# A minibinder against the glycerol operon regulatory protein

A valine sits in a loop of the glycerol operon regulatory protein, just ahead of a short strand, with a proline and a lysine leading into it. This bacterial protein is our target, and the binder is a 64-residue minibinder.

Target sequence: MPRDDAGPDFIEALARGLDVLKCFGTRPAPLSLTEIATATGLARPTTRRIVLTLEHLGYVRSTPDGVTLTPRVLELGVAYTLSTGLWEVARPHLTALVEQTDQAASIAQLDGSDILYVARVEAPKVVSVNVTVGTRFPAAGTALGKVLLAALAADDLRAALATPGRSTVRPRRTRSDAELEAELREVRARGWASTDEEVALGVRAVAAPLRDGDGRITAAVNIAAITAEVGHRELIEDLLPLLLRTAGAIGRDFDLVHAAPQRVVRRAQPGGSPRQAARSSSATPS

Starting binder: MDDSRSDKIKKLLSLYVAQVLEEKKEDGDGNHDGFIISINPDRLDDLIKHDPELREFVKSIFKI

Predicted complex (target, then binder):
Amino acid sequence: MPRDDAGPDFIEALARGLDVLKCFGTRPAPLSLTEIATATGLARPTTRRIVLTLEHLGYVRSTPDGVTLTPRVLELGVAYTLSTGLWEVARPHLTALVEQTDQAASIAQLDGSDILYVARVEAPKVVSVNVTVGTRFPAAGTALGKVLLAALAADDLRAALATPGRSTVRPRRTRSDAELEAELREVRARGWASTDEEVALGVRAVAAPLRDGDGRITAAVNIAAITAEVGHRELIEDLLPLLLRTAGAIGRDFDLVHAAPQRVVRRAQPGGSPRQAARSSSATPS
Amino acid sequence: MDDSRSDKIKKLLSLYVAQVLEEKKEDGDGNHDGFIISINPDRLDDLIKHDPELREFVKSIFKI
């Protein structure tokens, strides 16, 4: 959605501040004010004011060589991770999957028409699929995205597909909305998706849904492999069953975390009363 | 490293190069900083240290 259509409550200065922070993700620091202005499409005086603000808040630091992010920016990502519990629940299962398969495993969530990687366990390799936490790919071209899109109700699917993508990756294959919807119905029915070189030459992947404590699919887990290393038959017959078991185990552990009494999580809080506070986790991130 | 693993690595590196050439042709300047297939240079260096044939292959495709 263009920002000009965001309505009268939209705070442009806040949006620009976030754009400045995000530009460091596509360009190695340090960056000059001119480089930041170019990357964000902002005038240089506006850029300078934003950088000074972010520096006052501690998110960036000016050096003689330019501007760099500080470690403080990590607290924004950690707040998300802690609030969902996703990484803590998933990490041991992903680690075991990677150890068993010698292939990296990742978790992503839908963000408009893109997927956004939120967790990954690497397998050390000479040639690998290049993703980190924060990477974006077009949802419709990835196995992860197909699983996530397939979980949406029809209106939500149409809204997601209507959102302009923010990934710099260009899909190798295009398909009509009708073709995609038919494919997504099959994905929903079988409970997994696969892709073969749809986003990148030499990459194939398989993905499975992750269910949260309410049974909703809000994340997906994958194995993505280089086609020269992993054949289609190996991916589907050998790796997919392991991925499906891993996804199931993560979902069951998610149920345990969300069902756990809140007083266990509060750790020696005052008030020895056994009465649980009506602390709702129904404020699911959305 | 045996010949079968060396051949697999050459194929993987060729896929990387093909990705780079395809993206440069599509955009004319390679505006994708994060290629979807990537190489770990330290691990590559370790492999070519002990495999002269692979080392010459790497030189030929990266023009080094």

All structures and effects here come from computation, and none from experiment. The starting binder has no reliably modelled position on the target.

## The binder's strand and neighbouring loop

Once S38K is introduced, the predicted interaction with the target is essentially unaltered. Binder K38 does take a defined position, pairing its strand backbone with target S128 and resting against target N130. That brings no clear advantage, so the starting design stays.

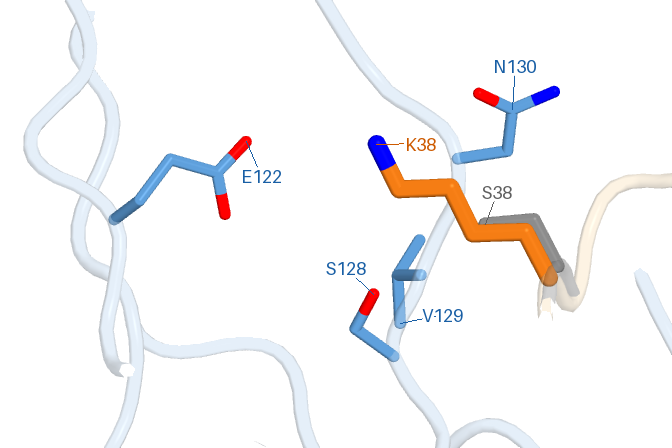
S38K near target E122, S128, V129 and N130, with the old side chain gray, the new one orange and target residues blue. Only one of the repeated predictions is pictured each time, with dashes for its possible hydrogen bonds; the text goes by what most predictions agree on, which may be fewer bonds.

Carrying I36V, the binder is predicted to bind much as the starting design does. The mutation trims a methyl group from the loop before the binder's strand. Neither version docks convincingly, so there are no contacts to compare, and I36 stays.

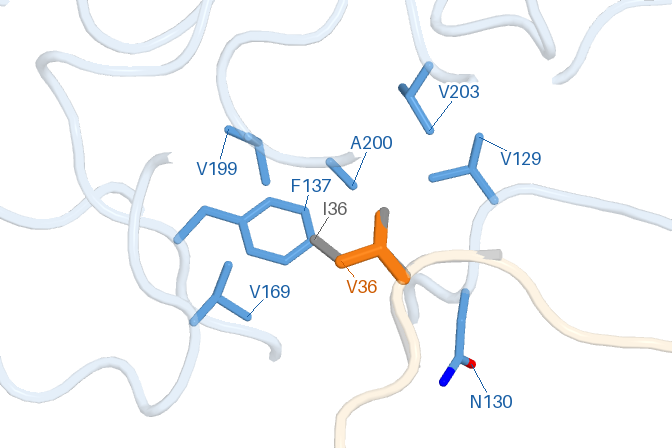
I36V with target N130, F137, V169, V199 and A200 among its neighbours.

## The end of the first helix

The modelled grip of the D27Y variant tightens. The binder now has a credible placement, in which Y27, on its first helix, lies against target R170 and hydrogen-bonds to that residue's backbone. A tyrosine ring can cover an arginine's long side chain as a short aspartate cannot, which may explain the gain. This becomes the best design so far.

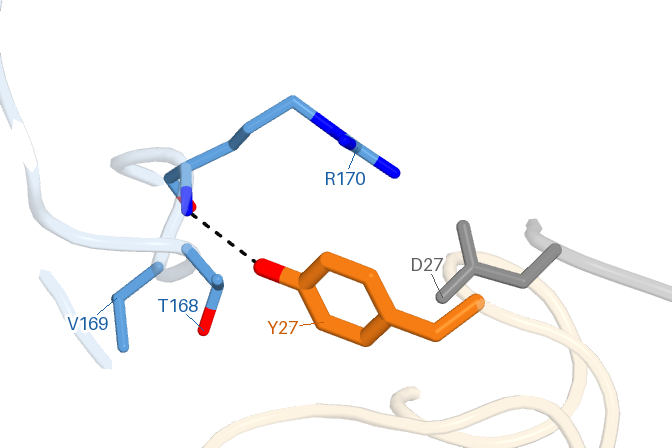
D27Y beside target T168, V169 and R170.

## Where the helix and loop meet the target

With Q19K/F35L/I36P, the predicted association deteriorates. Beforehand, binder Q19 grazes target A200 and L201, and the backbones of binder F35 and I36 hydrogen-bond to target N130, while the I36 side chain meets target F137 and A200. Afterwards the docking is uncertain. Proline lacks an amide hydrogen and restricts the backbone, making it a suspect, but no mutation is isolated. The set is dropped.

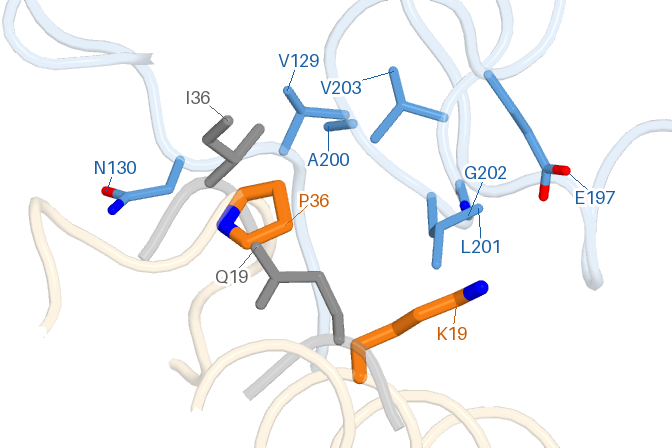
I36P and Q19K with target V129, N130, A200, L201 and G202.

The L12F/E22Q/F35Y variant underperforms the best design so far in predicted binding, and again has no dependable placement. Binder L12 originally fits against target V127, I226 and A228, E22 forms a salt bridge with target R172, and F35 bonds through its backbone to target N130. Phenylalanine may crowd the first patch, and glutamine gives up the charge for the bridge. The effects cannot be separated, and none of these mutations is kept.

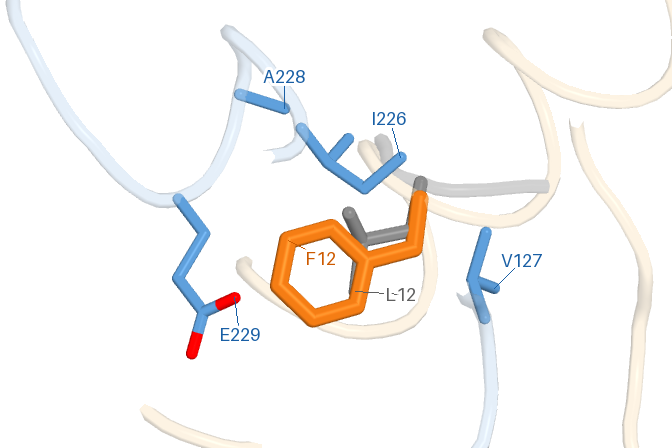
L12F against target V127, I226, A228 and E229.

## The far end of the strand and the helix beside it

For N40H, the computed change in binding is negligible. Binder residue 40, just past the strand, keeps its backbone pairing with target V126. The histidine also leans on V126 and hydrogen-bonds to target S128, while binder Y16 and Q19 settle against target V127 and L201. The extra contacts yield no clear gain, so N40 stays.

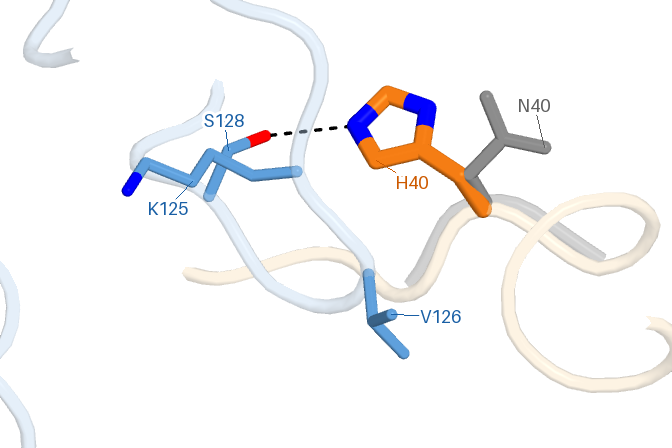
N40H near target K125, V126 and S128.

Once I9L is introduced, the predicted interaction strengthens. Neither side chain at this position in the first helix makes a lasting target contact. Elsewhere, binder I39 gains contact with target V126 and V127, and binder L12 loses target A228. Leucine generally suits a helix better than isoleucine, so the benefit may come indirectly through the binder's fold. I9L is carried forward.

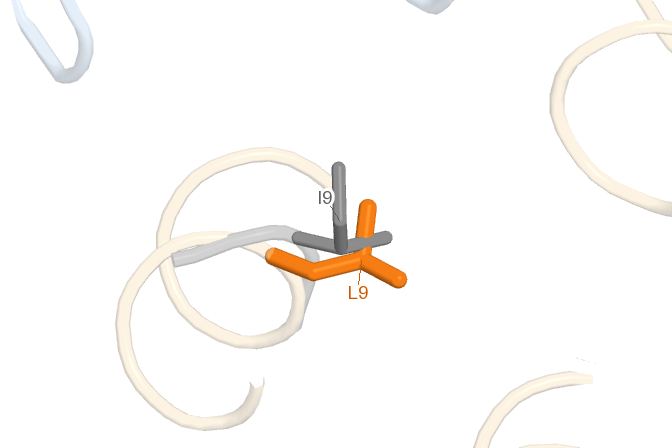
I9L, with no target residue close enough to draw.

Carrying L12A, the binder probably binds about as well as the best design so far. The alanine still reaches target V127 but no longer I226. Binder L9, L13 and I36 pick up target V126, V127 and V199, respectively, while binder I39 loses V126 and V127. This redistribution may offset the smaller side chain. L12 is retained.

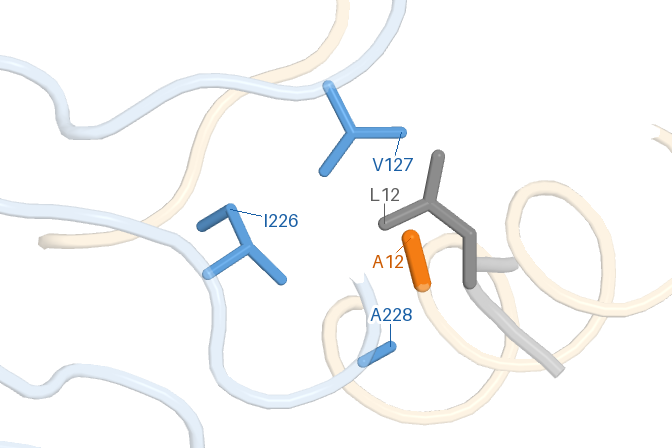
L12A with target V127, I226 and A228.

## Both flanks of the strand

The predicted grip of the S4E/I36F/I39L variant tightens. Binder F36 keeps the backbone pairing with target N130 and the contacts with F137, V169 and A200, and extends to V199. Binder L39 holds target V126 but lets go of V127, and residue 4 stays clear of the target. Elsewhere, binder E22 and Y27 gain target L201 and V169, while binder I37 loses target G202.

An aromatic ring plausibly fills the hydrophobic patch around position 36 better, although it cannot be credited separately. All three mutations enter the best design so far.

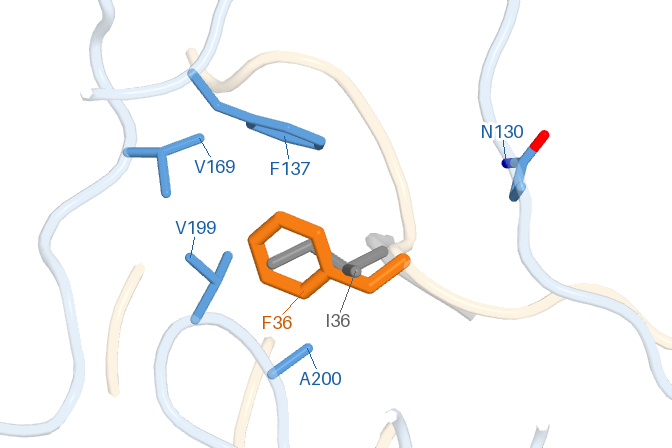
I36F among target N130, F137, V169, V199 and A200.

With S38K in this background, the predicted association seems to hold steady. Like serine, the lysine pairs its backbone with target S128 and rests against N130, and it adds a salt bridge to target E122. Surface ion pairs often barely repay the cost of shedding water, which may apply here. S38 stays.

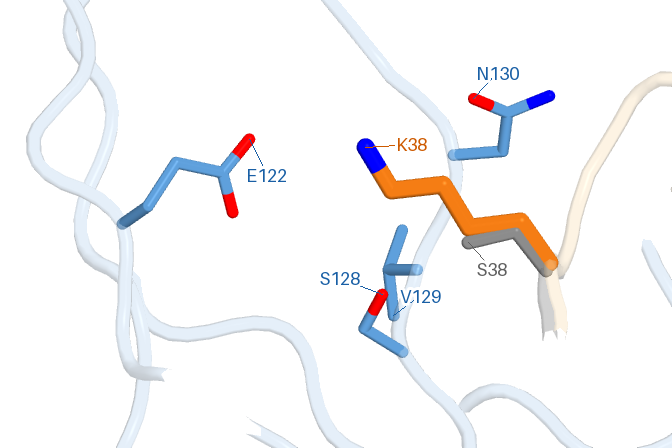
S38K beside target E122, S128, V129 and N130.

## Along the two helices

The D7E variant's predicted binding parallels that of the best design so far. The mutation lengthens an acidic side chain early in the first helix, where neither version has a persistent target contact. It is not taken up.

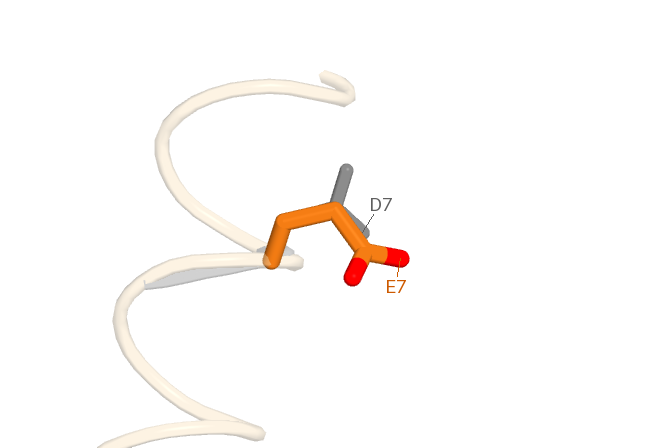
D7E, with no target residue within drawing range.

For E22G, the computed change in binding is a large decrease. Glycine loses both the salt bridge to target R172 and the contact with L201, and the binder shifts. Its L15, Y16 and Q19 come away from target G202, V127 and L201, while its L9, L12 and F35 find target V126, E229 and V129. The glutamate probably anchors the helix, though glycine may also destabilize the helix itself. E22 stays.

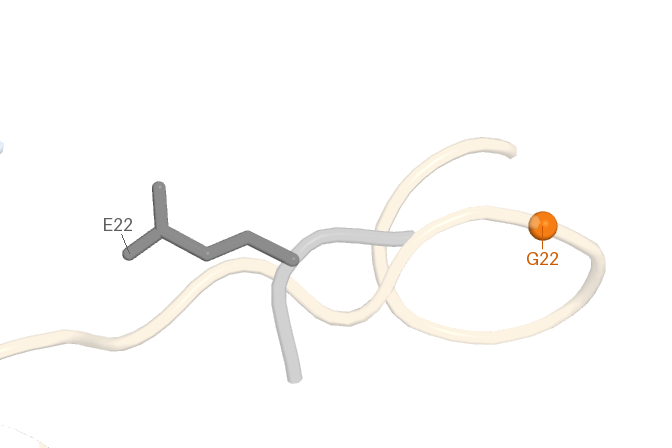
E22G, with the old binder laid onto the new pose and no target residue near enough to draw.

Once L44Q is introduced, the predicted interaction weakens sharply. Binder L44, in the second helix, lies against target V126, whereas glutamine makes no stable contact. Binder R43 also loses target P124 and K125, and binder E22 loses L201. A polar amide is a poor partner for valine, and losing that hydrophobic contact seems to loosen more distant parts of the interface. L44 is kept.

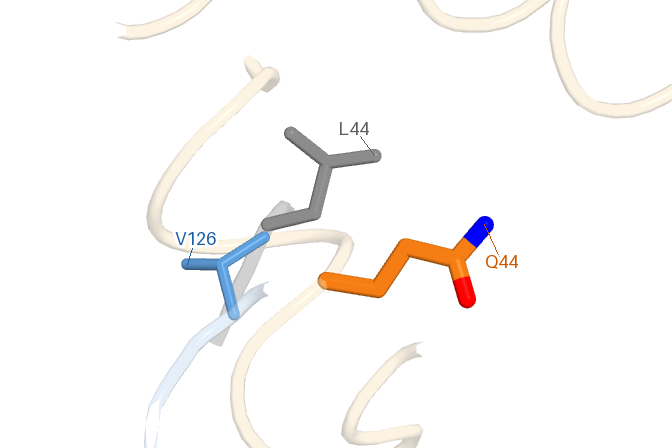
L44Q next to target V126.

## The loop and strand along the target's edge

Carrying F35S, the binder is predicted to be no different from the best design so far. Both residues hydrogen-bond to target N130 through the binder's backbone, so the ring appears dispensable. With no gain, F35 remains.

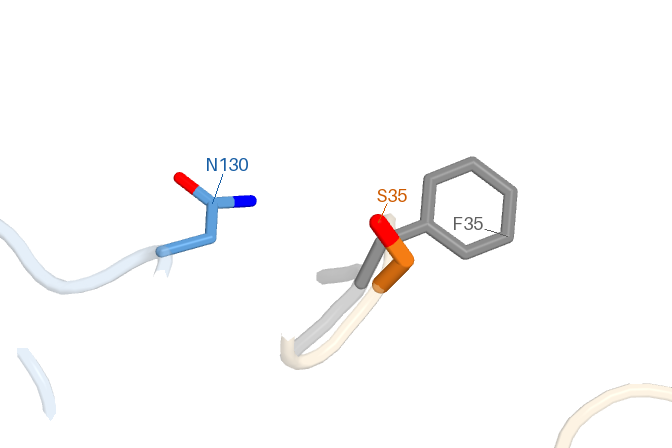
F35S beside target N130.

The modelled grip of the F35G/S38K/D46A variant tightens. Binder G35 preserves the backbone bond to target N130, and binder D33 gains one. K38 again bridges to target E122 while keeping its S128 and N130 contacts. Residue 46, in the second helix, has no lasting target contact before or after.

Glycine may let the loop settle around N130, and alanine may steady the helix. Since S38K alone makes no clear difference, its bridge is unlikely to be the whole explanation. The three are carried forward together.

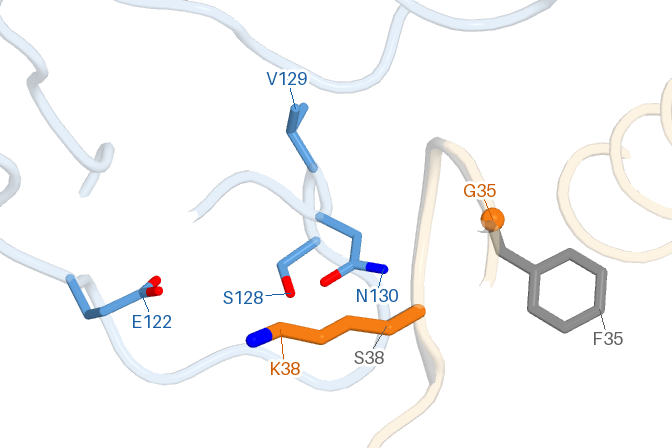
S38K and F35G with target E122, S128, V129 and N130.

With N40D, the predicted association seems unchanged. Aspartate preserves both the backbone pairing and the side-chain contact with target V126, while binder I37 and K38 gain contacts with target V203 and S128. As with histidine, this suggests that the backbone matters most here. N40 stays.

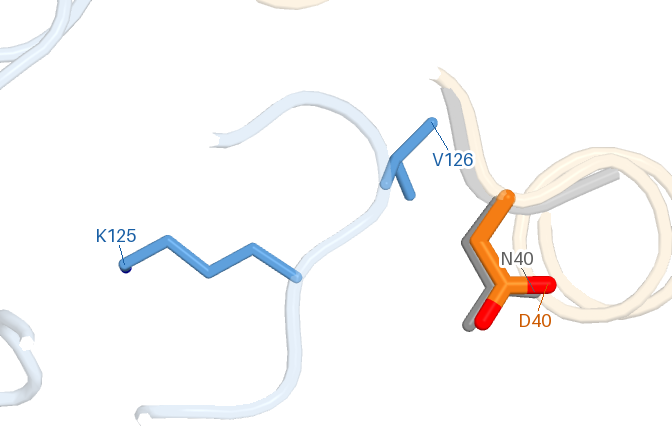
N40D near target K125 and V126.

## What this target wants

The best design overall carries S4E/I9L/D27Y/F35G/I36F/S38K/I39L/D46A. It is predicted to bind far better than the start, with a confidently modelled interface.

Final binder: MDDERSDKLKKLLSLYVAQVLEEKKEYGDGNHDGGFIKLNPDRLDALIKHDPELREFVKSIFKI

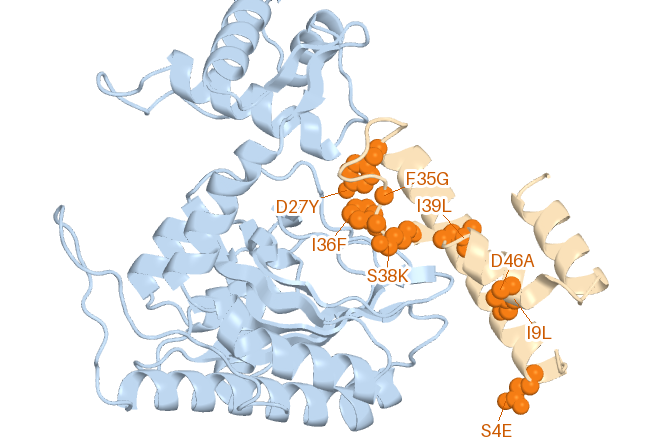
The final complex, with the target pale blue, the binder pale orange and side chains that differ from the start as orange spheres.

The predictions favor a binder whose backbone runs along the target's edge, pairing residues 36, 38 and 40 with target N130, S128 and V126. Side chains can vary at binder positions 35, 38 and 40.

They also favor hydrophobic cover on both flanks. Binder L39, L44 and L47 surround target V126, while F36 fills the patch of target F137, V169, V199 and A200. Binder L12 and Y16 cover target V127, though alanine is tolerated at 12, and leucine is preferred to isoleucine at 9, away from the target. Near the target's arginines, the favored binder has glutamate at 22 for R172 and tyrosine at 27 for R170, which binder E26 also bridges.

The clearest things to avoid are glycine at 22 and a polar side chain such as glutamine at 44. Proline at 36 and phenylalanine at 12 are suspect, but appear only in combinations. An added hydrogen bond or salt bridge does not by itself ensure better predicted binding.